Nanobody design against the His-Xaa-Ser system protein HxsD

The target was HxsD from an unclassified Thiomonas, possibly a single domain of it: MQMLTLSFDAKLYEAESIQKAAYRFIDRLAAQIALVNSQIICELRSDKPLSQDQADRLRQDFNKEVLDQQLRLRIKRETEQERNLILSLAFSRTEFQSLE

The starting nanobody, numbered sequentially along its chain: QVQLQESGGGLVQAGGSLRVSCAASGRTSSIKAMAWFRQAPGKEREFLAAMFSRNLIIYGDSVRGRFTISRDYAKNSVDLQLDGLRPEDTAVYYCAASNDPDADPFNEDELYWGQGTQVTVSS

The predicted pose of the binder on its target:
Amino acid sequence: MQMLTLSFDAKLYEAESIQKAAYRFIDRLAAQIALVNSQIICELRSDKPLSQDQADRLRQDFNKEVLDQQLRLRIKRETEQERNLILSLAFSRTEFQSLE
Amino acid sequence: QVQLQESGGGLVQAGGSLRVSCAASGRTSSIKAMAWFRQAPGKEREFLAAMFSRNLIIYGDSVRGRFTISRDYAKNSVDLQLDGLRPEDTAVYYCAASNDPDADPFNEDELYWGQGTQVTVSS
């Protein structure tokens, strides 16, 4: 089993964007996200071994998807369509909520 | 509608373990995600973990690797394994579920809550 670990600064990235990005890959990956201080740690696990090239491509594809979901989230919040209530509650008492 | 029932709470010594379980009934096909929170007396509700699918799990800051969310297929429940318990983990532990907006006649993202299960950690 191959595991890739990515770290995102919670001041710059939304946990919901990372969750939605991971959701696009759940048919072939397991994802575990941890909110640790001001970091969002994302572990992606594959059932099958990955070559270095495959792992590098996966990392690139995932990062690209996170940025795309961040843009989509901004648009949705302007229209108030679809909200992730669990993640909204998770961030209501955190340091990143106070920076808004 | 969706009803959530927590179980498995109780009294445990510091350093011990408990497993709390959340069973869902009703229109469970509308559930998008299930999560665990806790609330100690006089404190704000605290996020612990969420499962959006068996392949997508999110942990809150306070968990720090001590708690593990999982699905128990035999009981058809979402469980939270609590390891390395400390007295500050004493709280009511709540299960929550997020609805699929298309499946709810009120057309809302709604959060369904269980009644809670008490976990008490003695020193």

All structures and outcomes here are computed predictions, not measurements, and real binding may differ.

The first candidate combined Phe52Gly in the nanobody's CDR2 with Ser98Ala in CDR3, and it scored below the starting design, which remained the incumbent. Phe52 had rested against the target's Gln19, Asn84 and Leu87, and Ser98 against its Ile86. The candidate could not be placed reliably on the target. Removing a whole aromatic ring seems the likelier cause, but the two replacements were not separated.

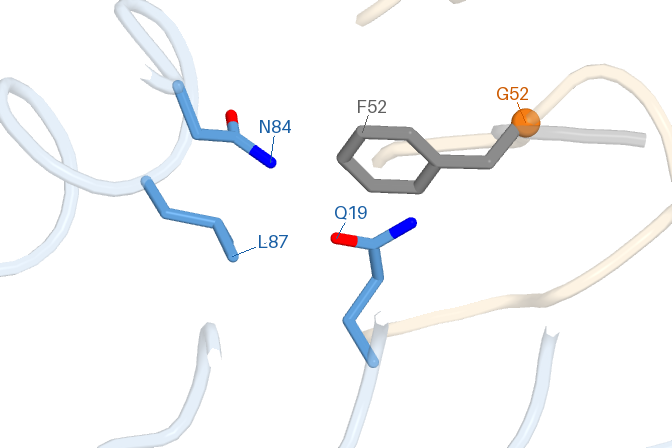
Phe52Gly laid onto the earlier pose near target Gln19, Asn84 and Leu87, with the old side chain in gray, the new in orange and target residues in blue. Only one of the repeated predictions is pictured each time, with dashes for its possible hydrogen bonds; the text goes by what most predictions agree on, which may be fewer bonds.

Leu111Phe, in CDR3, reduced predicted binding. The leucine had sat against a hydrophobic patch formed by the target's Leu85, Ile86 and Leu89. Phenylalanine is also nonpolar, but its larger, flat ring may have fitted that patch poorly. With no dependable model of the complex, this remained a guess.

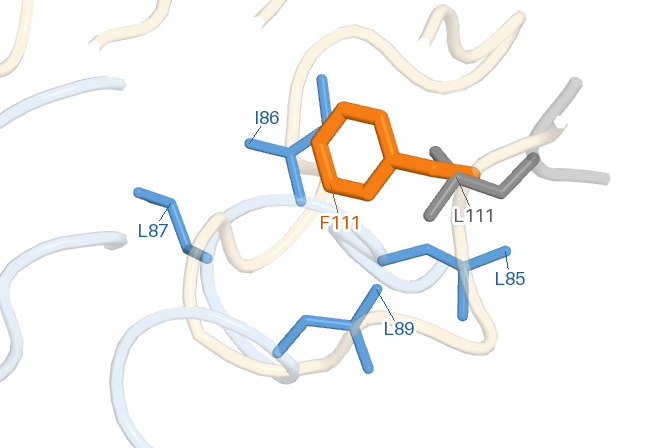
Leu111Phe laid onto the earlier pose, with target Leu85, Ile86, Leu87 and Leu89.

Phe52Leu also scored below the incumbent. Leucine kept the position hydrophobic but offered less surface to the target's Gln19, Asn84 and Leu87, and the binding mode became uncertain. Because this replacement came alone, it suggested that the ring's size or shape mattered beyond its nonpolar character.

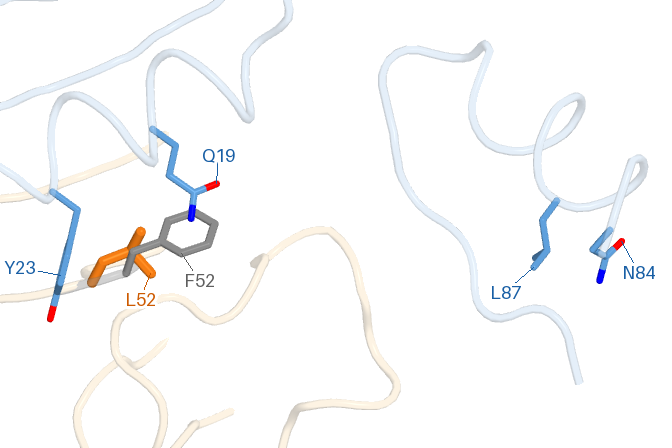
Phe52Leu with target Gln19, Tyr23, Asn84 and Leu87.

With Asn55Val in CDR2, predicted binding was greatly reduced. The asparagine had hydrogen-bonded to the backbone of target Ile26, lain against Ile26 and Ala30, and paired its own backbone with that of Ala31. No trustworthy pose emerged for valine. Its side chain cannot form hydrogen bonds, and branching so close to the backbone may also have strained the loop.

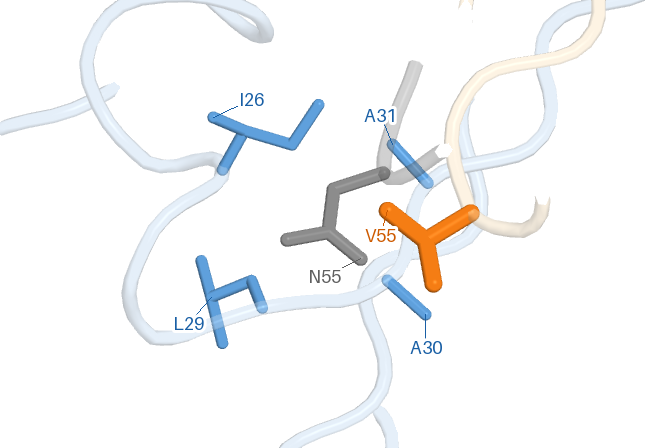
Asn55Val with target Ile26, Leu29, Ala30 and Ala31.

A candidate carrying Ala50Met and Leu56Phe, both in CDR2, scored far below the incumbent. Ala50 had only grazed the target's Ile86, whereas Leu56 had nestled against Gln19, Ala22 and Tyr23 on a target helix. Both replacements added bulk, so crowding was plausible, but the model settled on no clear arrangement and neither could be singled out.

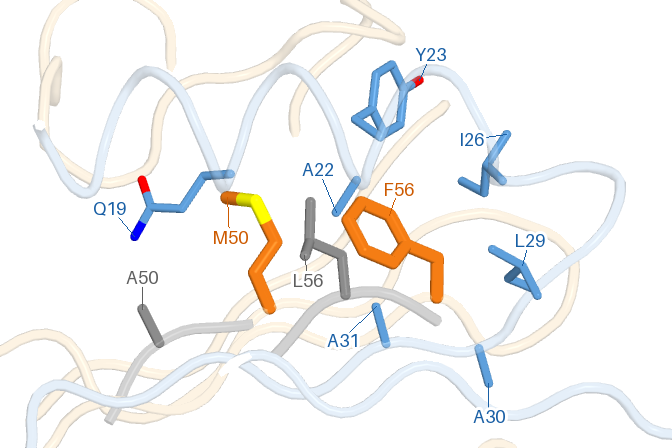
Leu56Phe and Ala50Met, with target Gln19, Ala22, Tyr23, Ile26 and Leu29 to Ala31.

Asp104Asn, in CDR3, improved predicted binding and became the incumbent. The aspartate had made no consistent contact, while the asparagine lay against the target's Glu16 and hydrogen-bonded to it. Exchanging a carboxylate for an amide probably removed repulsion between like charges while supplying a hydrogen-bond donor.

The nanobody also shifted on the target. Its Phe106 now met target Ala15 and Leu35, while its Ala35, Phe37 and Phe47 lost their contacts with target Ile86, Leu89 and Ala90, respectively. The gain may therefore have reflected the new pose as well as the new bond.

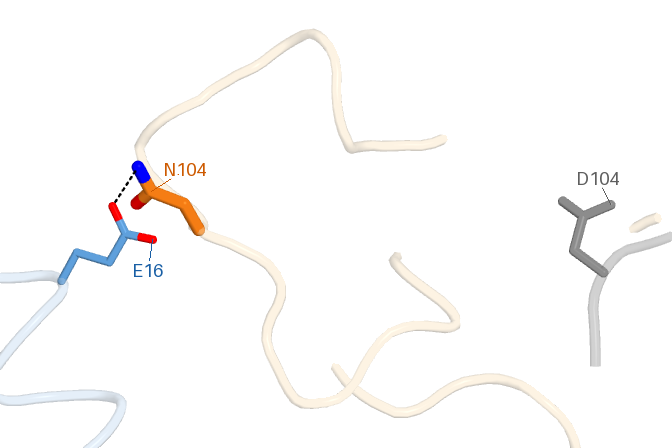
Asp104Asn beside target Glu16, with the old binder laid onto the new pose.

Tyr59His in CDR2, together with Phe106Leu in CDR3, scored below this incumbent. Histidine kept the backbone hydrogen bonds to target Ile33 and Leu35 but lost the tyrosine's contact with Gln32. Leucine merely brushed target Leu35, where phenylalanine had covered both it and Ala15. The nanobody's Phe47 and Ile58 picked up contacts with that leucine of the target, apparently without compensating. Either smaller side chain could have been responsible.

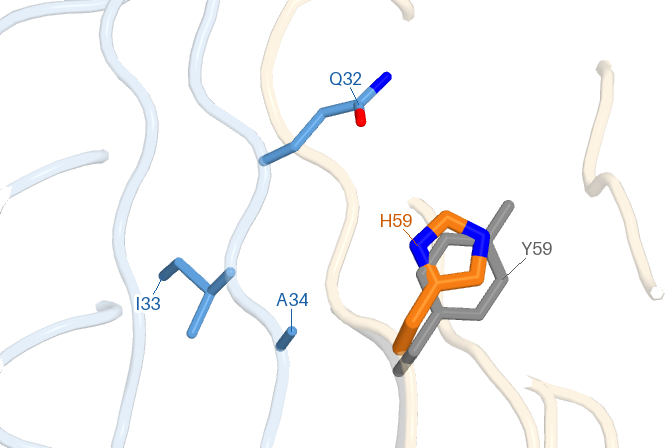
Tyr59His with target Gln32, Ile33 and Ala34.

Predicted binding fell sharply with Asp102Pro in CDR3. The backbone of Asp102 had hydrogen-bonded to the target's Lys20, and the proline candidate had no well-defined position on the target. Proline restricts the backbone and also removed a negative charge near that lysine, and either change could have unsettled the loop.

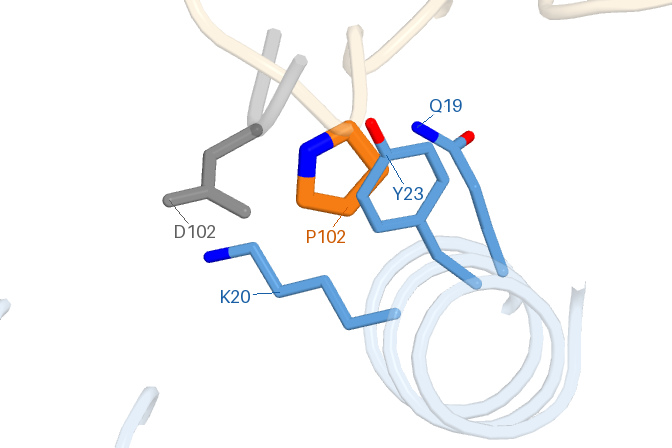
Asp102Pro with target Gln19, Lys20 and Tyr23.

Phe52Thr scored far below the incumbent. In the shifted pose the phenylalanine leaned on target Gln19, and with threonine the complex could not be modelled with confidence. A short, polar side chain presumably could not fill the ring's space, in keeping with the results for glycine and leucine.

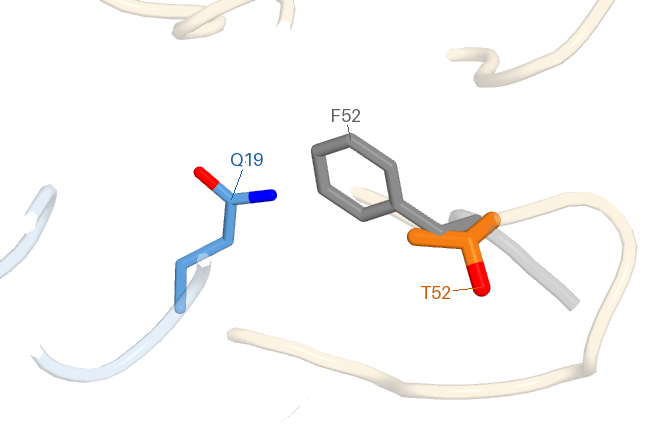
Phe52Thr laid onto the earlier pose, beside target Gln19.

Pairing Leu56Ile with Tyr59Phe greatly reduced predicted binding. Leu56 had contacted target Tyr23, and Tyr59 had lain against Gln32 while its backbone bonded to Ile33 and Leu35. Both replacements looked conservative, one moving a branch point and the other removing a hydroxyl, yet the pose became unreliable. The earlier contacts did not reveal which mattered.

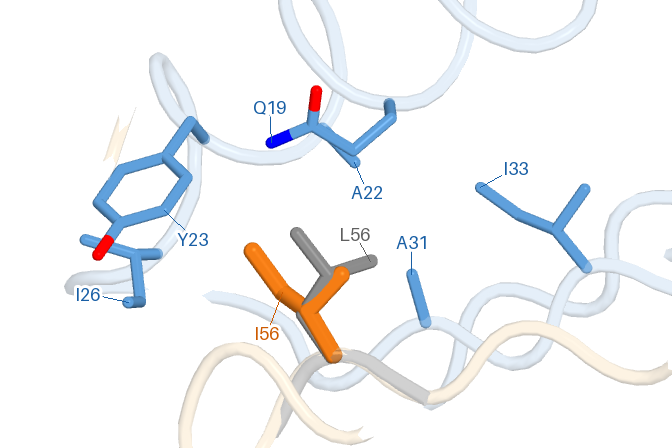
Leu56Ile with target Gln19, Ala22, Tyr23, Ile26, Ala31 and Ile33.

The Asp102Arg candidate scored below the incumbent. Arginine reached the target's Tyr23, but the backbone hydrogen bond to Lys20 disappeared. Reversing the charge near a lysine may have pushed this part of CDR3 out of position.

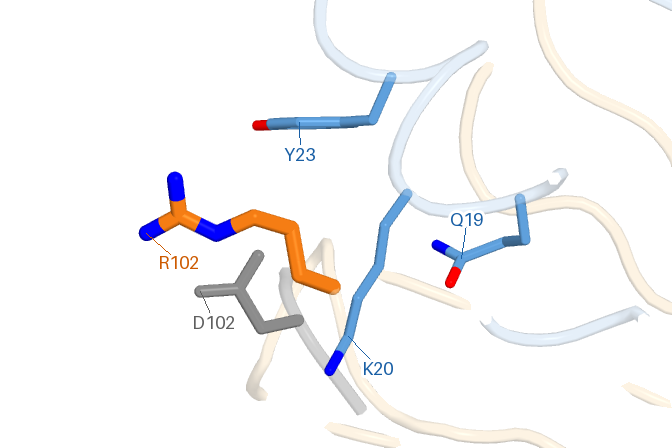
Asp102Arg with target Gln19, Lys20 and Tyr23.

Phe52Trp left predicted binding essentially unchanged, and the incumbent kept its phenylalanine. Tryptophan preserved the contact with target Gln19 and extended to Tyr23. Taken with the smaller residues tried here, this suggested that the site needed an aromatic ring but gained little from a larger one.

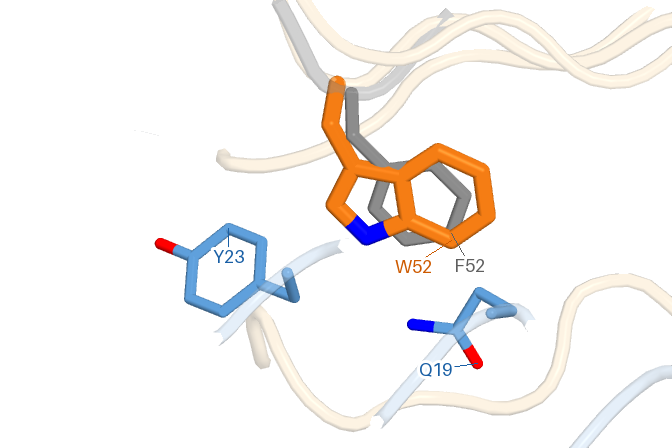
Phe52Trp with target Gln19 and Tyr23.

Ile57Thr, in CDR2, scored above the incumbent and replaced it. Both residues made the same backbone hydrogen bonds to Ala31 and Ile33 in the target's strand, and the only new contact was between the nanobody's Phe52 and target Tyr23. Threonine retains the branching that favors an extended backbone while being smaller and more polar, which may suit a position that bound through its main chain.

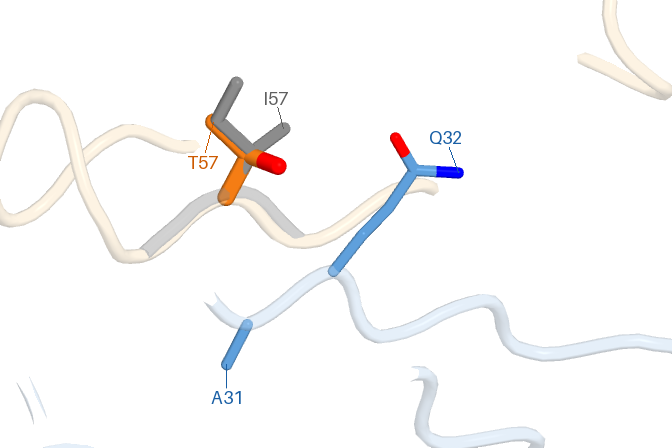
Ile57Thr with target Ala31 and Gln32.

Ala103Leu, in CDR3, reduced predicted binding by a large margin. The alanine had been in marginal contact with target Gln19 and Lys20. Leucine made no lasting contact, and the nanobody's Leu56 lost touch with target Ile26. The larger side chain may not have fitted close to the helix, although these modest changes did not explain the size of the drop.

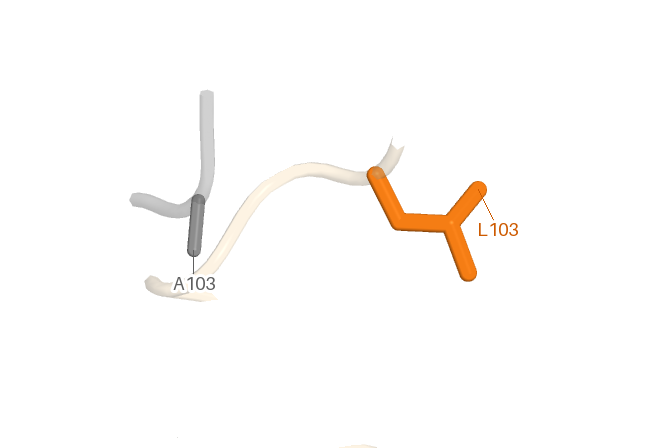
Ala103Leu, with the old binder laid onto the new pose and no target residue near enough to be drawn.

Asp102Asn scored below the incumbent. The backbone hydrogen bond to target Lys20 was lost, leaving only glancing contacts with Gln19, Lys20 and Tyr23. Asparagine is nearly the same shape as aspartate, so the negative charge, which all three replacements here removed, probably helped hold the loop near the lysine. The same exchange had helped at position 104, where the target's neighboring residue was acidic.

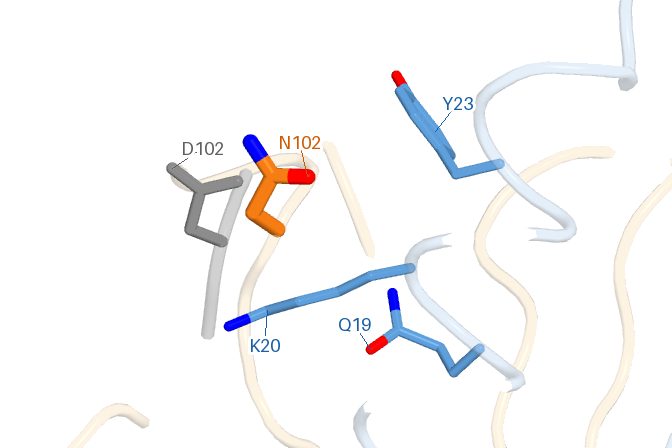
Asp102Asn with target Gln19, Lys20 and Tyr23.

Predicted binding was improved by Ala33Val in the nanobody's CDR1, and this candidate became the incumbent. Neither residue touched the target consistently, so the contacts offered no explanation. Valine might have supported the neighboring loops from within the nanobody.

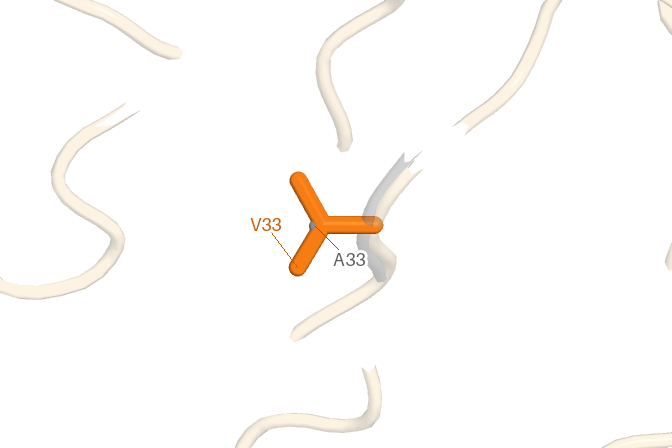
Ala33Val, with no target residue near enough to be drawn.

Asn55Arg scored above the incumbent and was carried forward. Arginine kept the asparagine's contacts with target Ile26, Ala30 and Ala31. It added contact with Leu29, a hydrogen bond to that residue's backbone, and a salt bridge to the target's Asp47, while the nanobody's Leu56 moved away from Ile26. A long side chain with a charged, hydrogen-donating tip appeared well matched to these backbone carbonyls and the acid nearby, which valine could not have engaged.

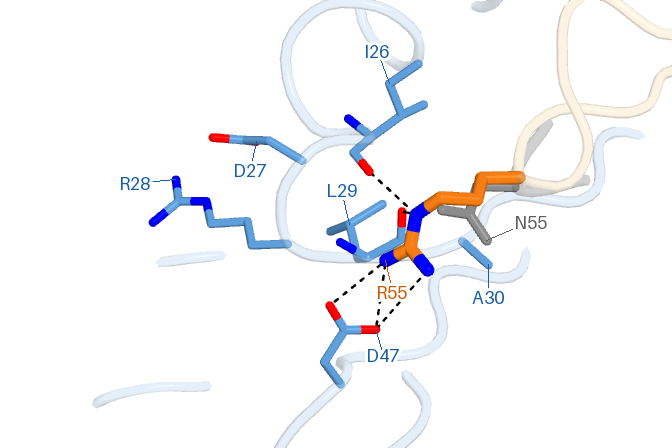
Asn55Arg with target Ile26 to Ala30 and Asp47.

With Ile58Leu in CDR2, predicted binding was reduced. Isoleucine had spanned Gln19 in the target's helix and Ile33 in its strand, whereas leucine reached only Ile33. The nanobody's Asp102 also lost its backbone hydrogen bond to target Lys20, though it still lay against that residue. The two side chains are isomers, so the position of the branch probably determined the fit.

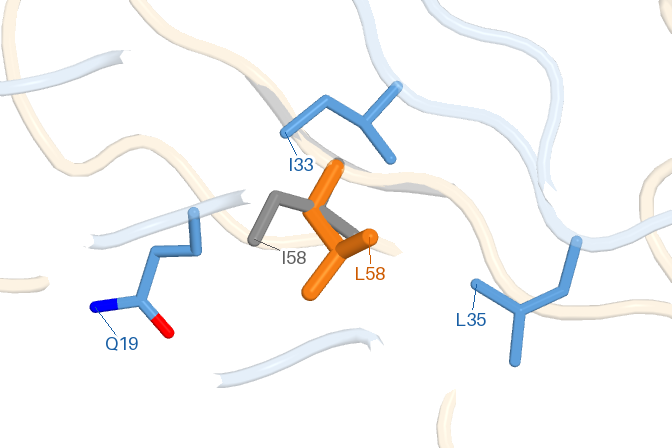
Ile58Leu with target Gln19, Ile33 and Leu35.

Ser53Gly in CDR2, combined with Pro105Val in CDR3, scored above the incumbent and took its place. Serine had only skimmed target Ile26, and glycine made no regular contact. Proline had been at the edge of target Gln19, while valine sat against it and formed a backbone hydrogen bond to it. The nanobody's Ala103 also gained a backbone bond to Gln19, its Pro101 met Tyr23 and its Leu56 met Ile33, although Arg55 lost contact with Ala30. Replacing proline frees a backbone NH and may have let CDR3 settle against the helix, but the glycine's share of the gain was not isolated.

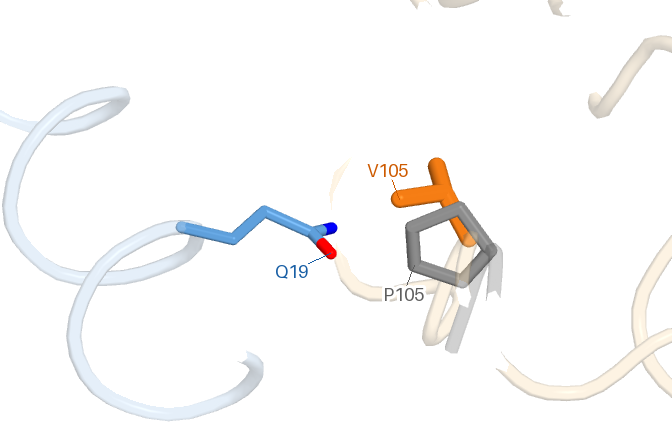
Pro105Val beside target Gln19.

This was the best design overall, carrying Ala33Val, Ser53Gly, Asn55Arg, Ile57Thr, Asp104Asn and Pro105Val. It scored far above the starting nanobody, and its interface was predicted with confidence.

Its sequence was: QVQLQESGGGLVQAGGSLRVSCAASGRTSSIKVMAWFRQAPGKEREFLAAMFGRRLTIYGDSVRGRFTISRDYAKNSVDLQLDGLRPEDTAVYYCAASNDPDANVFNEDELYWGQGTQVTVSS

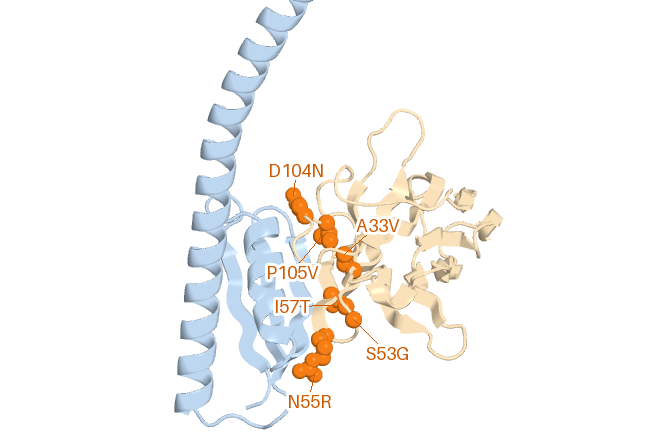
The whole final complex, with the target in pale blue, the binder in pale orange and side chains that differ from the start as orange spheres.

The predictions favored a binder that engaged both the target's strand from Leu29 to Val36 and its helix from Ala15 to Ile26. The starting contacts with target Asn84 to Arg93 were absent from the best design. Along the strand, the backbones of nanobody residues 55, 57 and 59 paired with target Ala31, Ile33 and Leu35, and framework Asp61 and Arg64 continued the interface to Asn37. The preferred side chains in CDR2 were an aromatic ring at 52 against target Gln19 and Tyr23, arginine at 55 for the backbone carbonyls and Asp47, threonine at 57, and isoleucine at 58 between helix and strand.

Along the helix, the predictions favored matching CDR3 to the target's charges, with aspartate at 102 near Lys20 and a neutral amide at 104 facing Glu16. They also favored a small residue at 103 and, in combination with Gly53, valine at 105, leaving the CDR3 backbone able to bond to target Gln19. The nanobody's Leu56, Tyr59 and Phe106 supplied further packing and appeared worth keeping, though each was replaced only alongside another change. Its Val33 was favored for reasons the contacts did not show. The choices to avoid, on these predictions, were smaller nonaromatic residues at 52, valine at 55, leucine at 58 or 103, loss of the acid at 102, and an acid at 104.